Q: The target is 4-hydroxybenzoyl-CoA thioesterase from Planctomycetota, an enzyme that cleaves a CoA thioester. The binder is a nanobody of 113 residues. Residues are counted straight along each chain, not by an antibody scheme.
Target sequence: MSCTFKTTRRVEFHETDMAGIVHFANFYKYMEQAEHEYFRSLGLTIVDKQADGSIIGWPRVSAQCSFESPAYYGDLLEIRLNIERIGVKSLTMEYDLWRGKTKIARGRMKTVCCQFTHGSPMQSIAIPEWMLLKFEASMDQAE
Starting nanobody: EVQLVESGGGVVQPGGSLRLSCVASRIIFSEISMAWYRQTPGNQRDWLATIGRLGLALYADSVKGRFTVSRDNAKNTVYLQMNSLRPEDTALYYCRDSIYKYWGQGTLVTVSS

Predicted structure:
């Protein structure tokens, strides 16, 4: 199955519990790693300072994960990211985490494109065309 | 439903140029991004370029510097200017919209002496 972006993560000792299994909360950090690596692969950042001093950011508005098999210390996880939907102001991303052929977890996160100046409230904005073009082109390439 | 019609294909000698057109209908063309692809027999369609609503474009490395995508929103048309054509550019060329993901029928480009 094609995906928009993929990366890997080695499970480290501090991420596991007394049973030797990755604590469920760390899967959200793995998905965050994949999201940030995806943005960087496009020459983007999740906190982007504009020439006028404003900042474009991507706060999360929902996050969820279903856990299918345990991951253990030393496992090499493949994290597959797909853009499920590009809204006017939002991205919905799906994540599939694998150890070899074993499905470990599936996640979904929704983020919203926001602009703010330091000390002012964030405002949601339409995704700027220069970012939108990069997301769309990466999806076009994956097909 | 969205309809995409490619045109401008033909036979051209190596080093030559062609300009492809894609007319979109039943869509708010000014609000969407458009992409160009090509396909050779037995292979998947290869992405070539994507052009955004305001005219910014990204290109595949294989065509960067030789191909230029542009758009005319008044005519609901996206163009692909192909220069310095090579025999390996021979393919069926398609446009595609970024929202509805429809394909046109394609236009054939043949680069041969």
């Amino acid at each position: 199955m094609s995906c928009t972006f993929k990366t890997t993560r080695r499970v480290e000792f501090h991420e596991t519990d007394m049973a030797g299994i990755v604590h469920f909360a760390n899967f959200y950090k793995y998905m965050e790693q994949a999201e940030h690596e995806y943005f960087r692969s496009l020459g983007l950042t999740i906190v982007d300072k504009q020439a006028d001093g404003s900042i474009i950011g991507w706060p999360r508005v929902s996050a969820q994960c279903s856990f299918e098999s345990p991951a253990y210390y030393g496992d090499l996880l493949e994290i597959r990211l797909n853009i499920e939907r590009i809204g006017v102001k939002s991205l919905t991303m799906e994540y599939d985490l694998w150890r070899g052929k074993t499905k470990i977890a599936r996640g979904r996160m929704k983020t919203v494109c926001c602009q703010f100046t330091h000390g002012s409230p964030m405002q949601s904005i339409a995704i700027p065309e220069w970012m939108l073009l990069k997301f769309e082109a990466s999806m076009d390439q994956a097909e | 439903e969205v309809q995409l019609v490619e045109s401008g294909g033909g036979v051209v000698q190596p080093g030559g140029s062609l300009r492809l057109s894609c007319v979109a209908s039943r869509i708010i063309f000014s609000e969407i991004s458009m992409a160009w692809y090509r396909q050779t027999p037995g292979n998947q369609r290869d992405w070539l370029a994507t052009i955004g609503r305001l005219g910014l474009a990204l290109y595949a490395d294989s065509v960067k510097g030789r191909f230029t995508v542009s758009r005319d929103n008044a005519k609901n048309t996206v163009y692909l200017q192909m220069n310095s054509l090579r025999p390996e550019d021979t393919a069926l060329y398609y446009c595609r919209d970024s929202i509805y993901k429809y394909w046109g029928q394609g236009t054939l480009v043949t680069v041969s002496s």
How does the starting design sit on the target?

A: The model doesn't settle on a placement for it, so no contact can be described with any trust. Structures and outcomes alike are computed, not measured: they are predictions of binding, taken from how a model rates the interface. Whether any of these nanobodies really binds is unknown.

Q: Take the first variant, with Leu54 to Ile in CDR2 and Arg96 to Thr in CDR3. How does it compare with the starting design?

A: It is less likely to bind, by the model, so the starting design remains the parent sequence. Neither version has a trustworthy placement, so the contacts can't explain the drop. Ile keeps position 54 greasy, while Thr removes a positive charge at 96, but the two effects can't be separated.

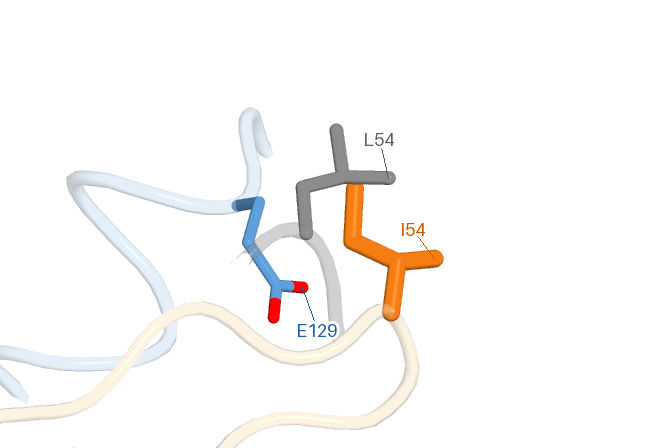
Leu54 to Ile near target Glu129, with the old side chain in gray, the new one in orange and the target in blue. Each close-up shows one of several predicted models, with close polar atoms joined by dashes; some don't hold up in repeat predictions, and the text doesn't count them.

Q: What about a single substitution in CDR2, Leu56 to Gly?

A: This one is predicted to stabilize the complex, and it becomes the parent sequence. The nanobody now has a readable placement, in which the backbone of Gly56 hydrogen-bonds to target Glu129. Gly has no side chain, which probably lets the loop's backbone come close to that residue.

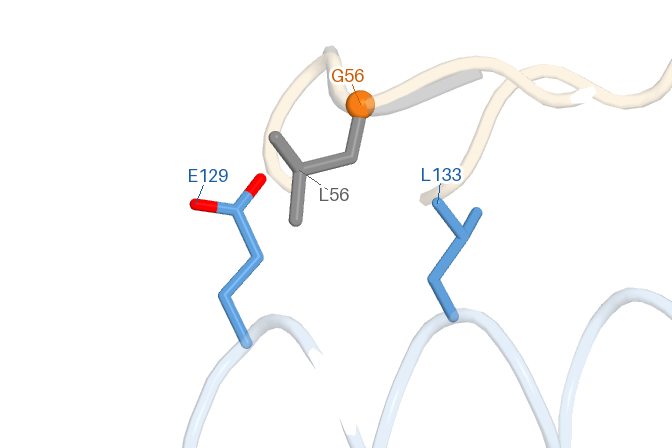
Leu56 to Gly beside target Glu129 and Leu133, with the old binder laid onto the new pose.

Q: Now position 56 changes again, Gly56 to Ser, together with its neighbor, Ala57 to Val. What does the model say?

A: The predicted effect is strongly negative, and the parent sequence stays. In the parent, Gly56 holds Glu129 through its backbone and Ala57 lightly touches target Leu133; in the variant, neither contact can be placed. Even a small side chain at 56 may crowd the loop, though the bulkier Val57 could share the blame.

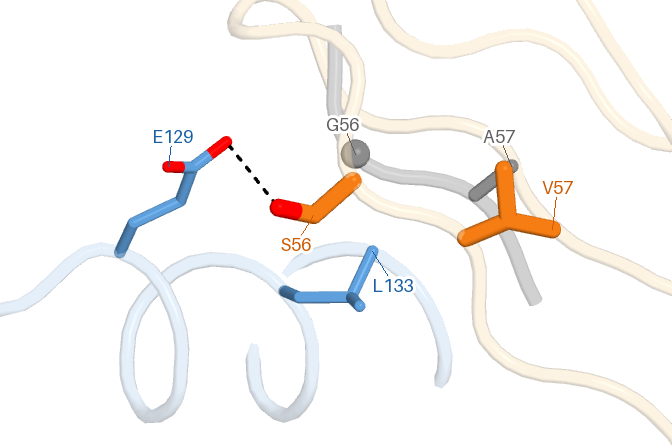
Gly56 to Ser and Ala57 to Val, near target Glu129 and Leu133.

Q: The next variant carries three substitutions: Ser33 to Asp in CDR1, and Thr50 to Ala and Leu54 to Pro in CDR2. Where does it land?

A: Far below the parent sequence, which is kept: the complex is predicted to be heavily destabilized. The parent's Ser33 rests against target Glu136, Thr50 touches Ala137 and hydrogen-bonds to Asp140, and Leu54 covers Glu129 and Leu132. None of this survives in a dependable form. Asp33 would put a negative charge beside Glu136, a likely source of repulsion, but the three changes aren't separated.

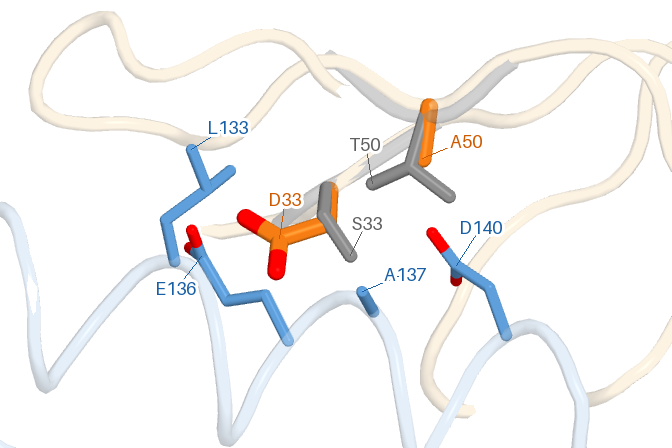
Ser33 to Asp and Thr50 to Ala near target Leu133, Glu136, Ala137 and Asp140, with the variant laid onto the earlier design's pose.

Q: Ile51 to Phe and Ala57 to Ser, both in CDR2?

A: The pair is more likely to bind, by the model, and is carried forward. Neither substitution makes a strong new contact: Phe51 has no steady one, and Ser57 grazes Leu133 as Ala57 did. The gains lie elsewhere. Arg53 now packs against Glu136, Leu58 against target Lys134, and Arg96 forms a salt bridge with target Glu143, while Lys101 loses its hydrogen bond to the backbone of target Met139. How the pair brings this about is unclear.

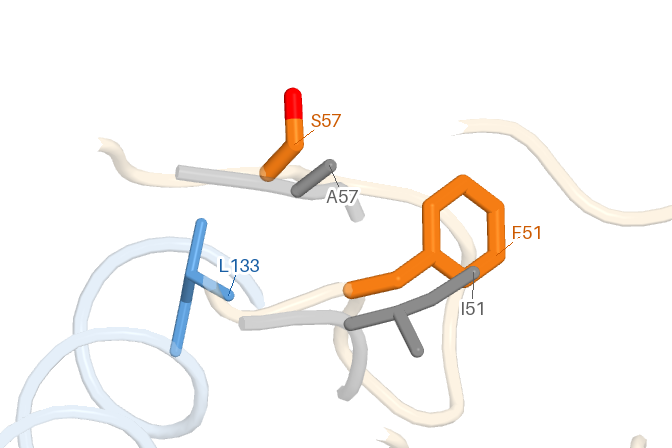
Ala57 to Ser and Ile51 to Phe, with target Leu133.

Q: Suppose Arg53 in CDR2 becomes Pro and Lys101 in CDR3 becomes Phe.

A: The model expects much weaker binding, and the parent sequence is unchanged. Both lost residues carry a positive charge: Arg53 pairs with Glu136 and lies on Leu132, and Lys101 pairs with Glu143. Losing two salt bridges at once is a plausible reason, but it doesn't show which loss matters.

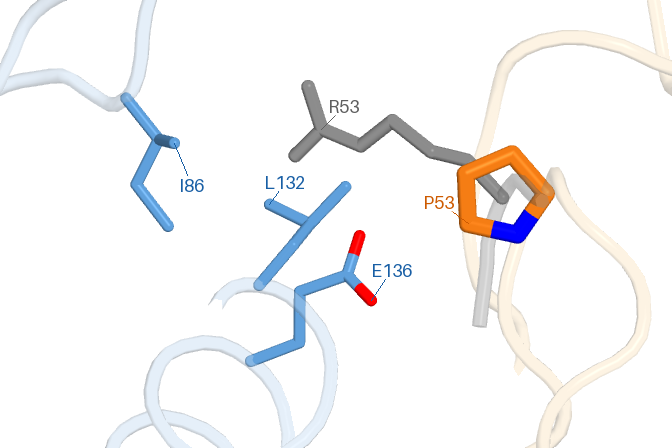
Arg53 to Pro near target Ile86, Leu132 and Glu136, with the variant laid onto the earlier design's pose.

Q: Then three in a row along CDR2: Gly52 to Ser, Leu54 to Tyr and Gly55 to Leu?

A: By the model, this is a large step down, and it isn't kept. The parent's Gly52 and Gly55 only graze the target, at Leu133 and Glu136 and at Glu129 respectively, while Leu54 packs on Glu129 and Leu132. All three replacements are bulkier, so crowding is a reasonable inference, but not one that can be pinned on a single position.

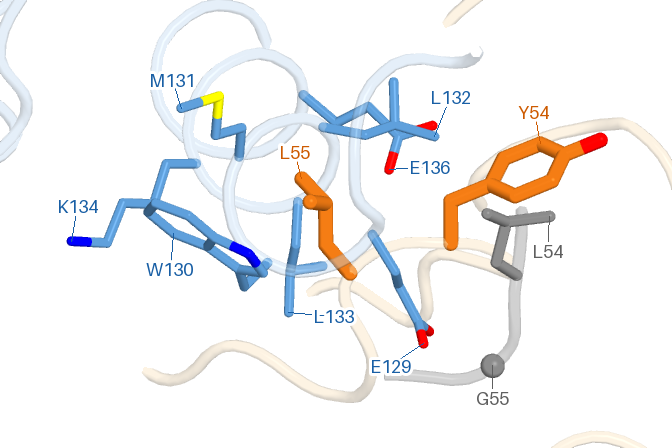
Leu54 to Tyr and Gly55 to Leu near target residues Glu129 to Lys134 and Glu136, with the variant laid onto the earlier design's pose.

Q: And Ser33 to His with Thr50 to Lys?

A: Binding is predicted to be far less likely, so the parent sequence holds. Ser33 sits against Glu136, and Thr50 touches Glu136 and Ala137 and hydrogen-bonds to Asp140. Lys50 would bring a positive charge close to these acids, yet the placement is lost. Both new side chains are much larger, and that may outweigh any attraction.

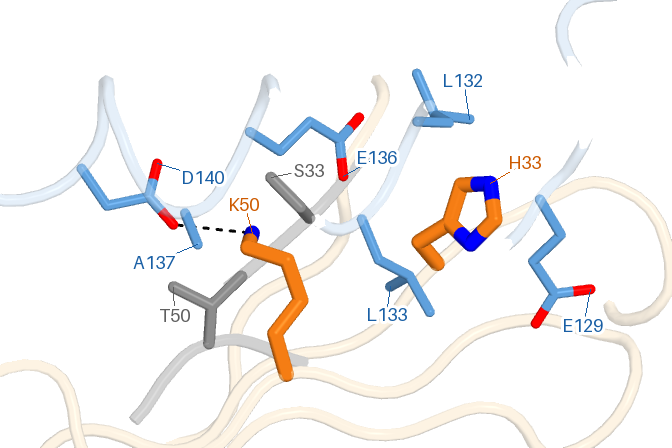
Thr50 to Lys and Ser33 to His, with target Glu129, Leu132, Leu133, Glu136, Ala137 and Asp140.

Q: Arg53 to Pro returns, this time with Ser98 to Met in CDR3. Does the partner matter?

A: The predicted effect is positive this time, and the pair joins the parent sequence. Pro53 gives up the salt bridge with Glu136 but packs on Glu129 and Leu132, and Met98 now covers Glu136. The whole nanobody shifts: Ser33 hydrogen-bonds to Glu136, the backbone of Arg45 bonds to target Gln141, and Trp47 packs on Ala137, while Ala35 and Tyr37 lose their contacts with Asp140. Pro53 is evidently tolerated in this setting, though its own share is unknown.

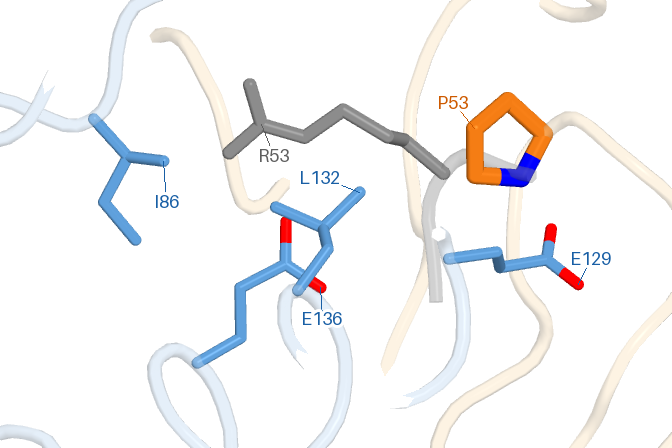
Arg53 to Pro, with target Ile86, Glu129, Leu132 and Glu136.

Q: Consider Leu54 to Asn, Arg96 to Tyr and Met98 to Ile.

A: The complex is predicted to be severely destabilized, and the parent sequence remains. There, Leu54 packs on Glu129 and also bonds to it through its backbone, Arg96 forms a salt bridge with Asp140, and Met98 packs on Glu136. Tyr96 can't replace Arg's positive charge, a likely cost, but the other two changes may contribute.

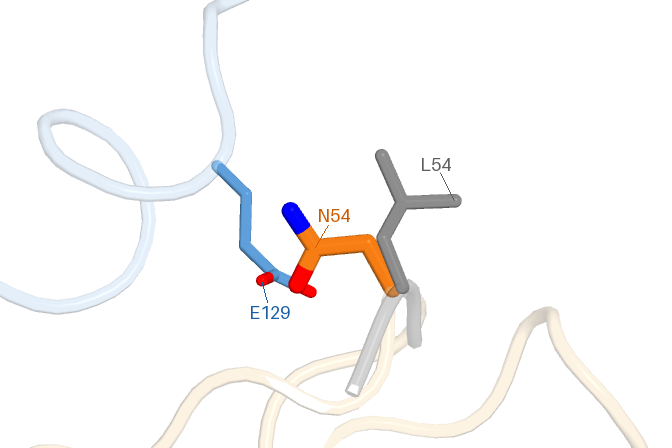
Leu54 to Asn by target Glu129, with the variant laid onto the earlier design's pose.

Q: Gly52 to Leu and Pro53 to Leu, side by side?

A: Much less likely to bind, according to the model; the pair is dropped. Gly52 just brushes Glu129 and Leu133, and Pro53 packs on Glu129 and Leu132. Two Leu side chains add greasy surface, but probably too much bulk where the loop runs close to the target.

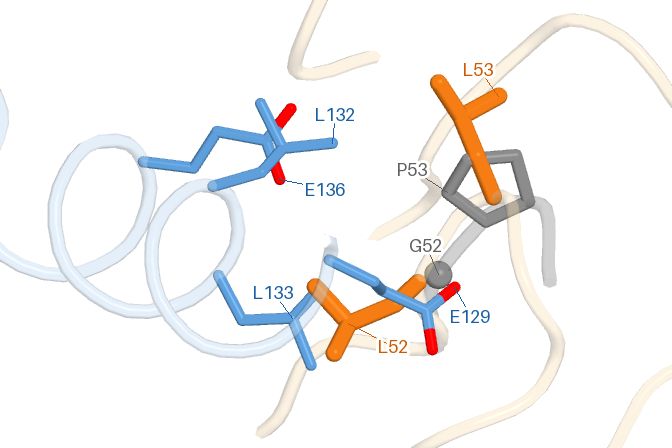
Pro53 to Leu and Gly52 to Leu near target Glu129, Leu132, Leu133 and Glu136, with the variant laid onto the earlier design's pose.

Q: How does Gly52 to Arg fare, combined with Leu54 to His and Arg96 to Tyr?

A: Badly: a large loss is predicted, and the parent sequence stands. Tyr96 again removes the charge that pairs with Asp140, which probably hurts. Arg52 would add a positive charge near Glu129, but this doesn't rescue the variant, and the separate effects can't be told apart.

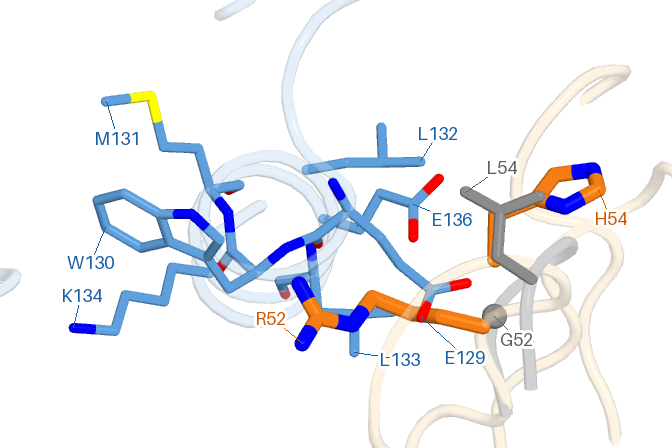
Gly52 to Arg and Leu54 to His near target residues Glu129 to Lys134 and Glu136, with the variant laid onto the earlier design's pose.

Q: In CDR3, what do Ile99 to Lys and Lys101 to Phe do?

A: Together they are predicted to stabilize the complex, and both are carried forward. Lys99 has no steady contact, as was true of Ile99. Phe101 packs on Met139, as Lys101 did, and a nonpolar side chain probably suits that neighbor better. The contacts explain no more than that.

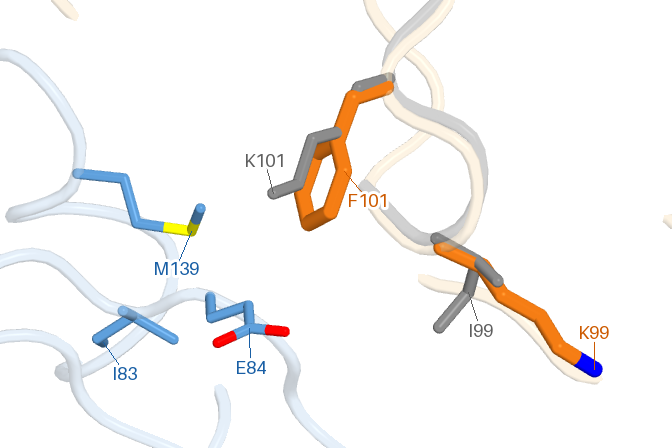
Lys101 to Phe and Ile99 to Lys, with target Ile83, Glu84 and Met139.

Q: Ser33 to Val, with Gly56 to Ala?

A: The model puts this far below the parent sequence, which is retained. Ser33 hydrogen-bonds to Glu136, and Val's side chain can't. Gly56 bonds to Glu129 through its backbone, and Ala adds a side chain there. Either change could be harmful.

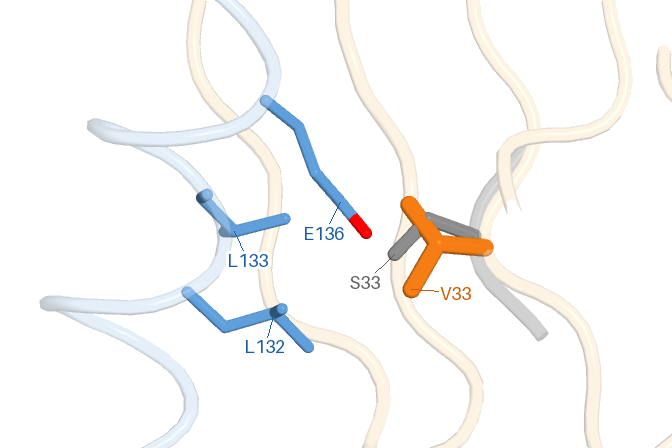
Ser33 to Val near target Leu132, Leu133 and Glu136, with the variant laid onto the earlier design's pose.

Q: What of Thr50 to Ser, Leu54 to Met and Phe101 to Leu?

A: The trio is more likely to bind, by the model, and becomes the parent sequence. The contacts don't reveal why. Met54 keeps both the packing and the backbone hydrogen bond at Glu129, and Leu101 still packs on Met139. Ser50 touches Leu133 more lightly than Thr did, and Pro53 loses Leu132.

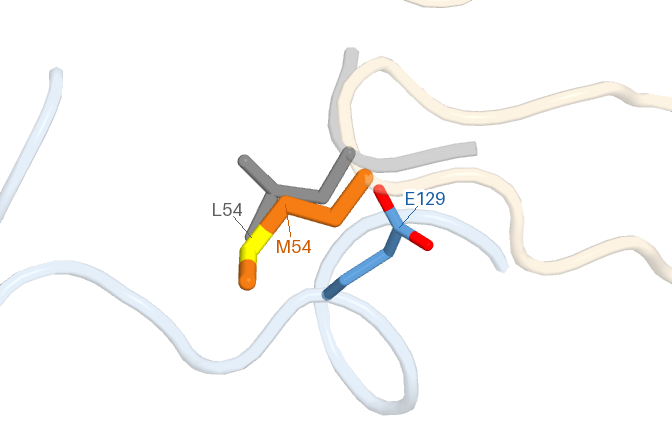
Leu54 to Met, beside target Glu129.

Q: Here Met54 goes back to Leu, and Met98 to Ser.

A: A strongly negative effect is predicted, and neither reversal is kept. Leu54 holds Glu129 just as Met54 does, and Ser98 even adds a hydrogen bond to Glu136. Tyr37 also gains one to Asp140. But the backbones of Arg45 and Trp47 let go of Gln141, which may account for part of the loss.

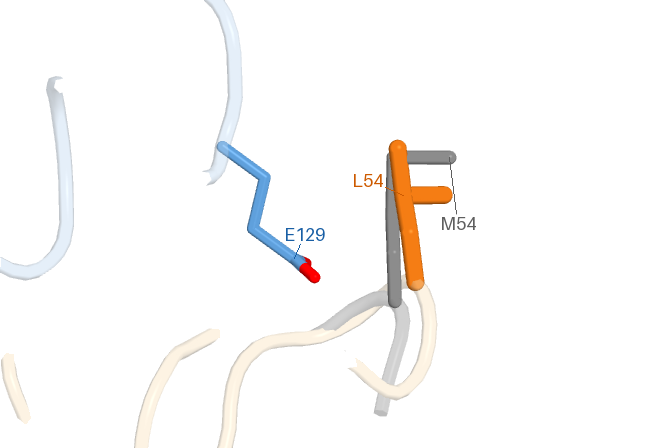
Met54 to Leu, beside target Glu129.

Q: Gly52 to Lys and Pro53 to Asn?

A: Again the complex is predicted to be greatly destabilized, leaving the parent sequence as it was. Both parent residues only skim Glu129, with Gly52 also near Leu133. Lys52 could in principle attract Glu129, so its size may be the problem, though Asn53 is a confounding change.

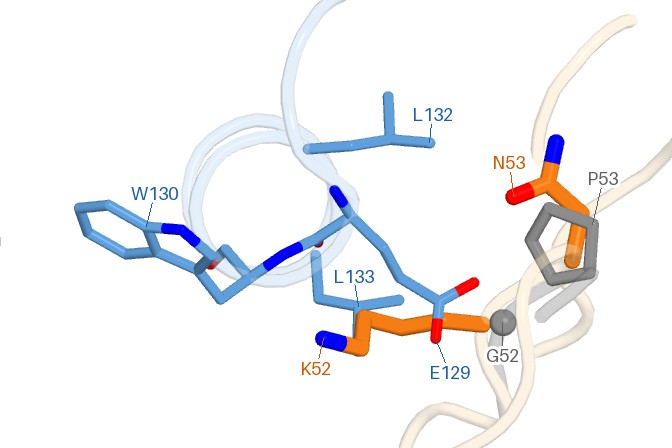
Gly52 to Lys and Pro53 to Asn near target Glu129, Trp130, Leu132 and Leu133, with the variant laid onto the earlier design's pose.

Q: And Ser33 to Gly, on its own?

A: It is less likely to bind, by the model, and the parent sequence is kept. With no other change involved, the loss belongs to this position. Ser33's hydrogen bond to Glu136 disappears, and Gly has no side chain to replace it.

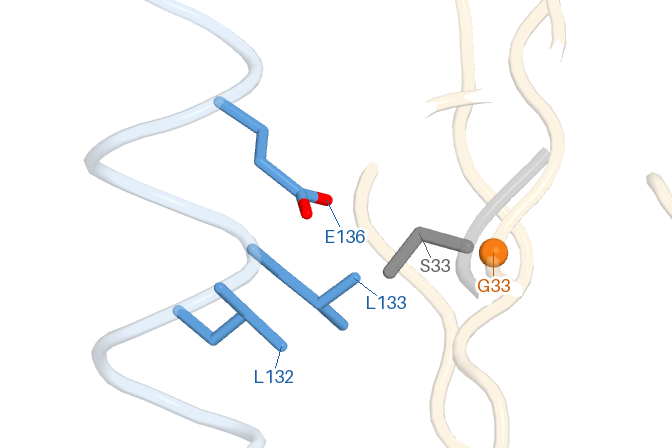
Ser33 to Gly, with target Leu132, Leu133 and Glu136.

Q: Which sequence is best overall?

A: The parent sequence left standing, which carries the Ser50, Met54 and Leu101 substitutions on top of the earlier gains. It is predicted to be far more likely to bind than the starting design, and the model now places it with confidence.
Final nanobody: EVQLVESGGGVVQPGGSLRLSCVASRIIFSEISMAWYRQTPGNQRDWLASFGPMGGSLYADSVKGRFTVSRDNAKNTVYLQMNSLRPEDTALYYCRDMKYLYWGQGTLVTVSS

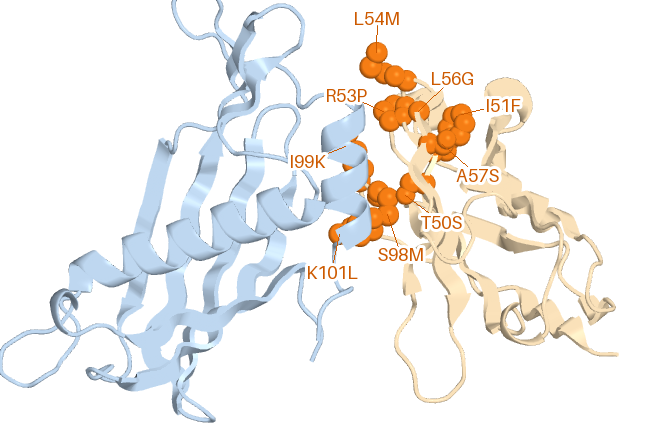
The whole final complex, with the target in pale blue, the binder in pale orange and the side chains that differ from the start as orange spheres.

Q: What, then, does this target want from a binder?

A: The site is an acidic, partly greasy helix, from Glu129 to Ala137, and the tail after it, Met139 to Gln141. The predictions favor a small hydrogen-bonding residue at 33, where Ser reaches Glu136; Gly alone weakens it, and Asp, His and Val all fail in combinations. They favor Gly at 56, so that the backbone can meet Glu129, and Gly at 52, where every larger residue comes with a large loss, though never tested alone.

At 54, a flexible nonpolar side chain, Met or Leu, suits Glu129; Ile, Pro, Tyr, Asn and His all appear in losing variants. Arg96 supplies the positive charge for Asp140, and no replacement for it does well. Met98 covers Glu136, and a nonpolar residue at 101, Phe or Leu, packs on Met139. Leu58 adds contact with Leu133 and Lys134, while framework residues Gln44, Arg45 and Trp47 hold the tail.

What to avoid, by these predictions, is bulk in the tight turns of CDR2, negative charge facing Glu136, and loss of the charge at 96. Most of these substitutions came in groups, so only the benefit of Gly56 over Leu and of Ser33 over Gly is isolated.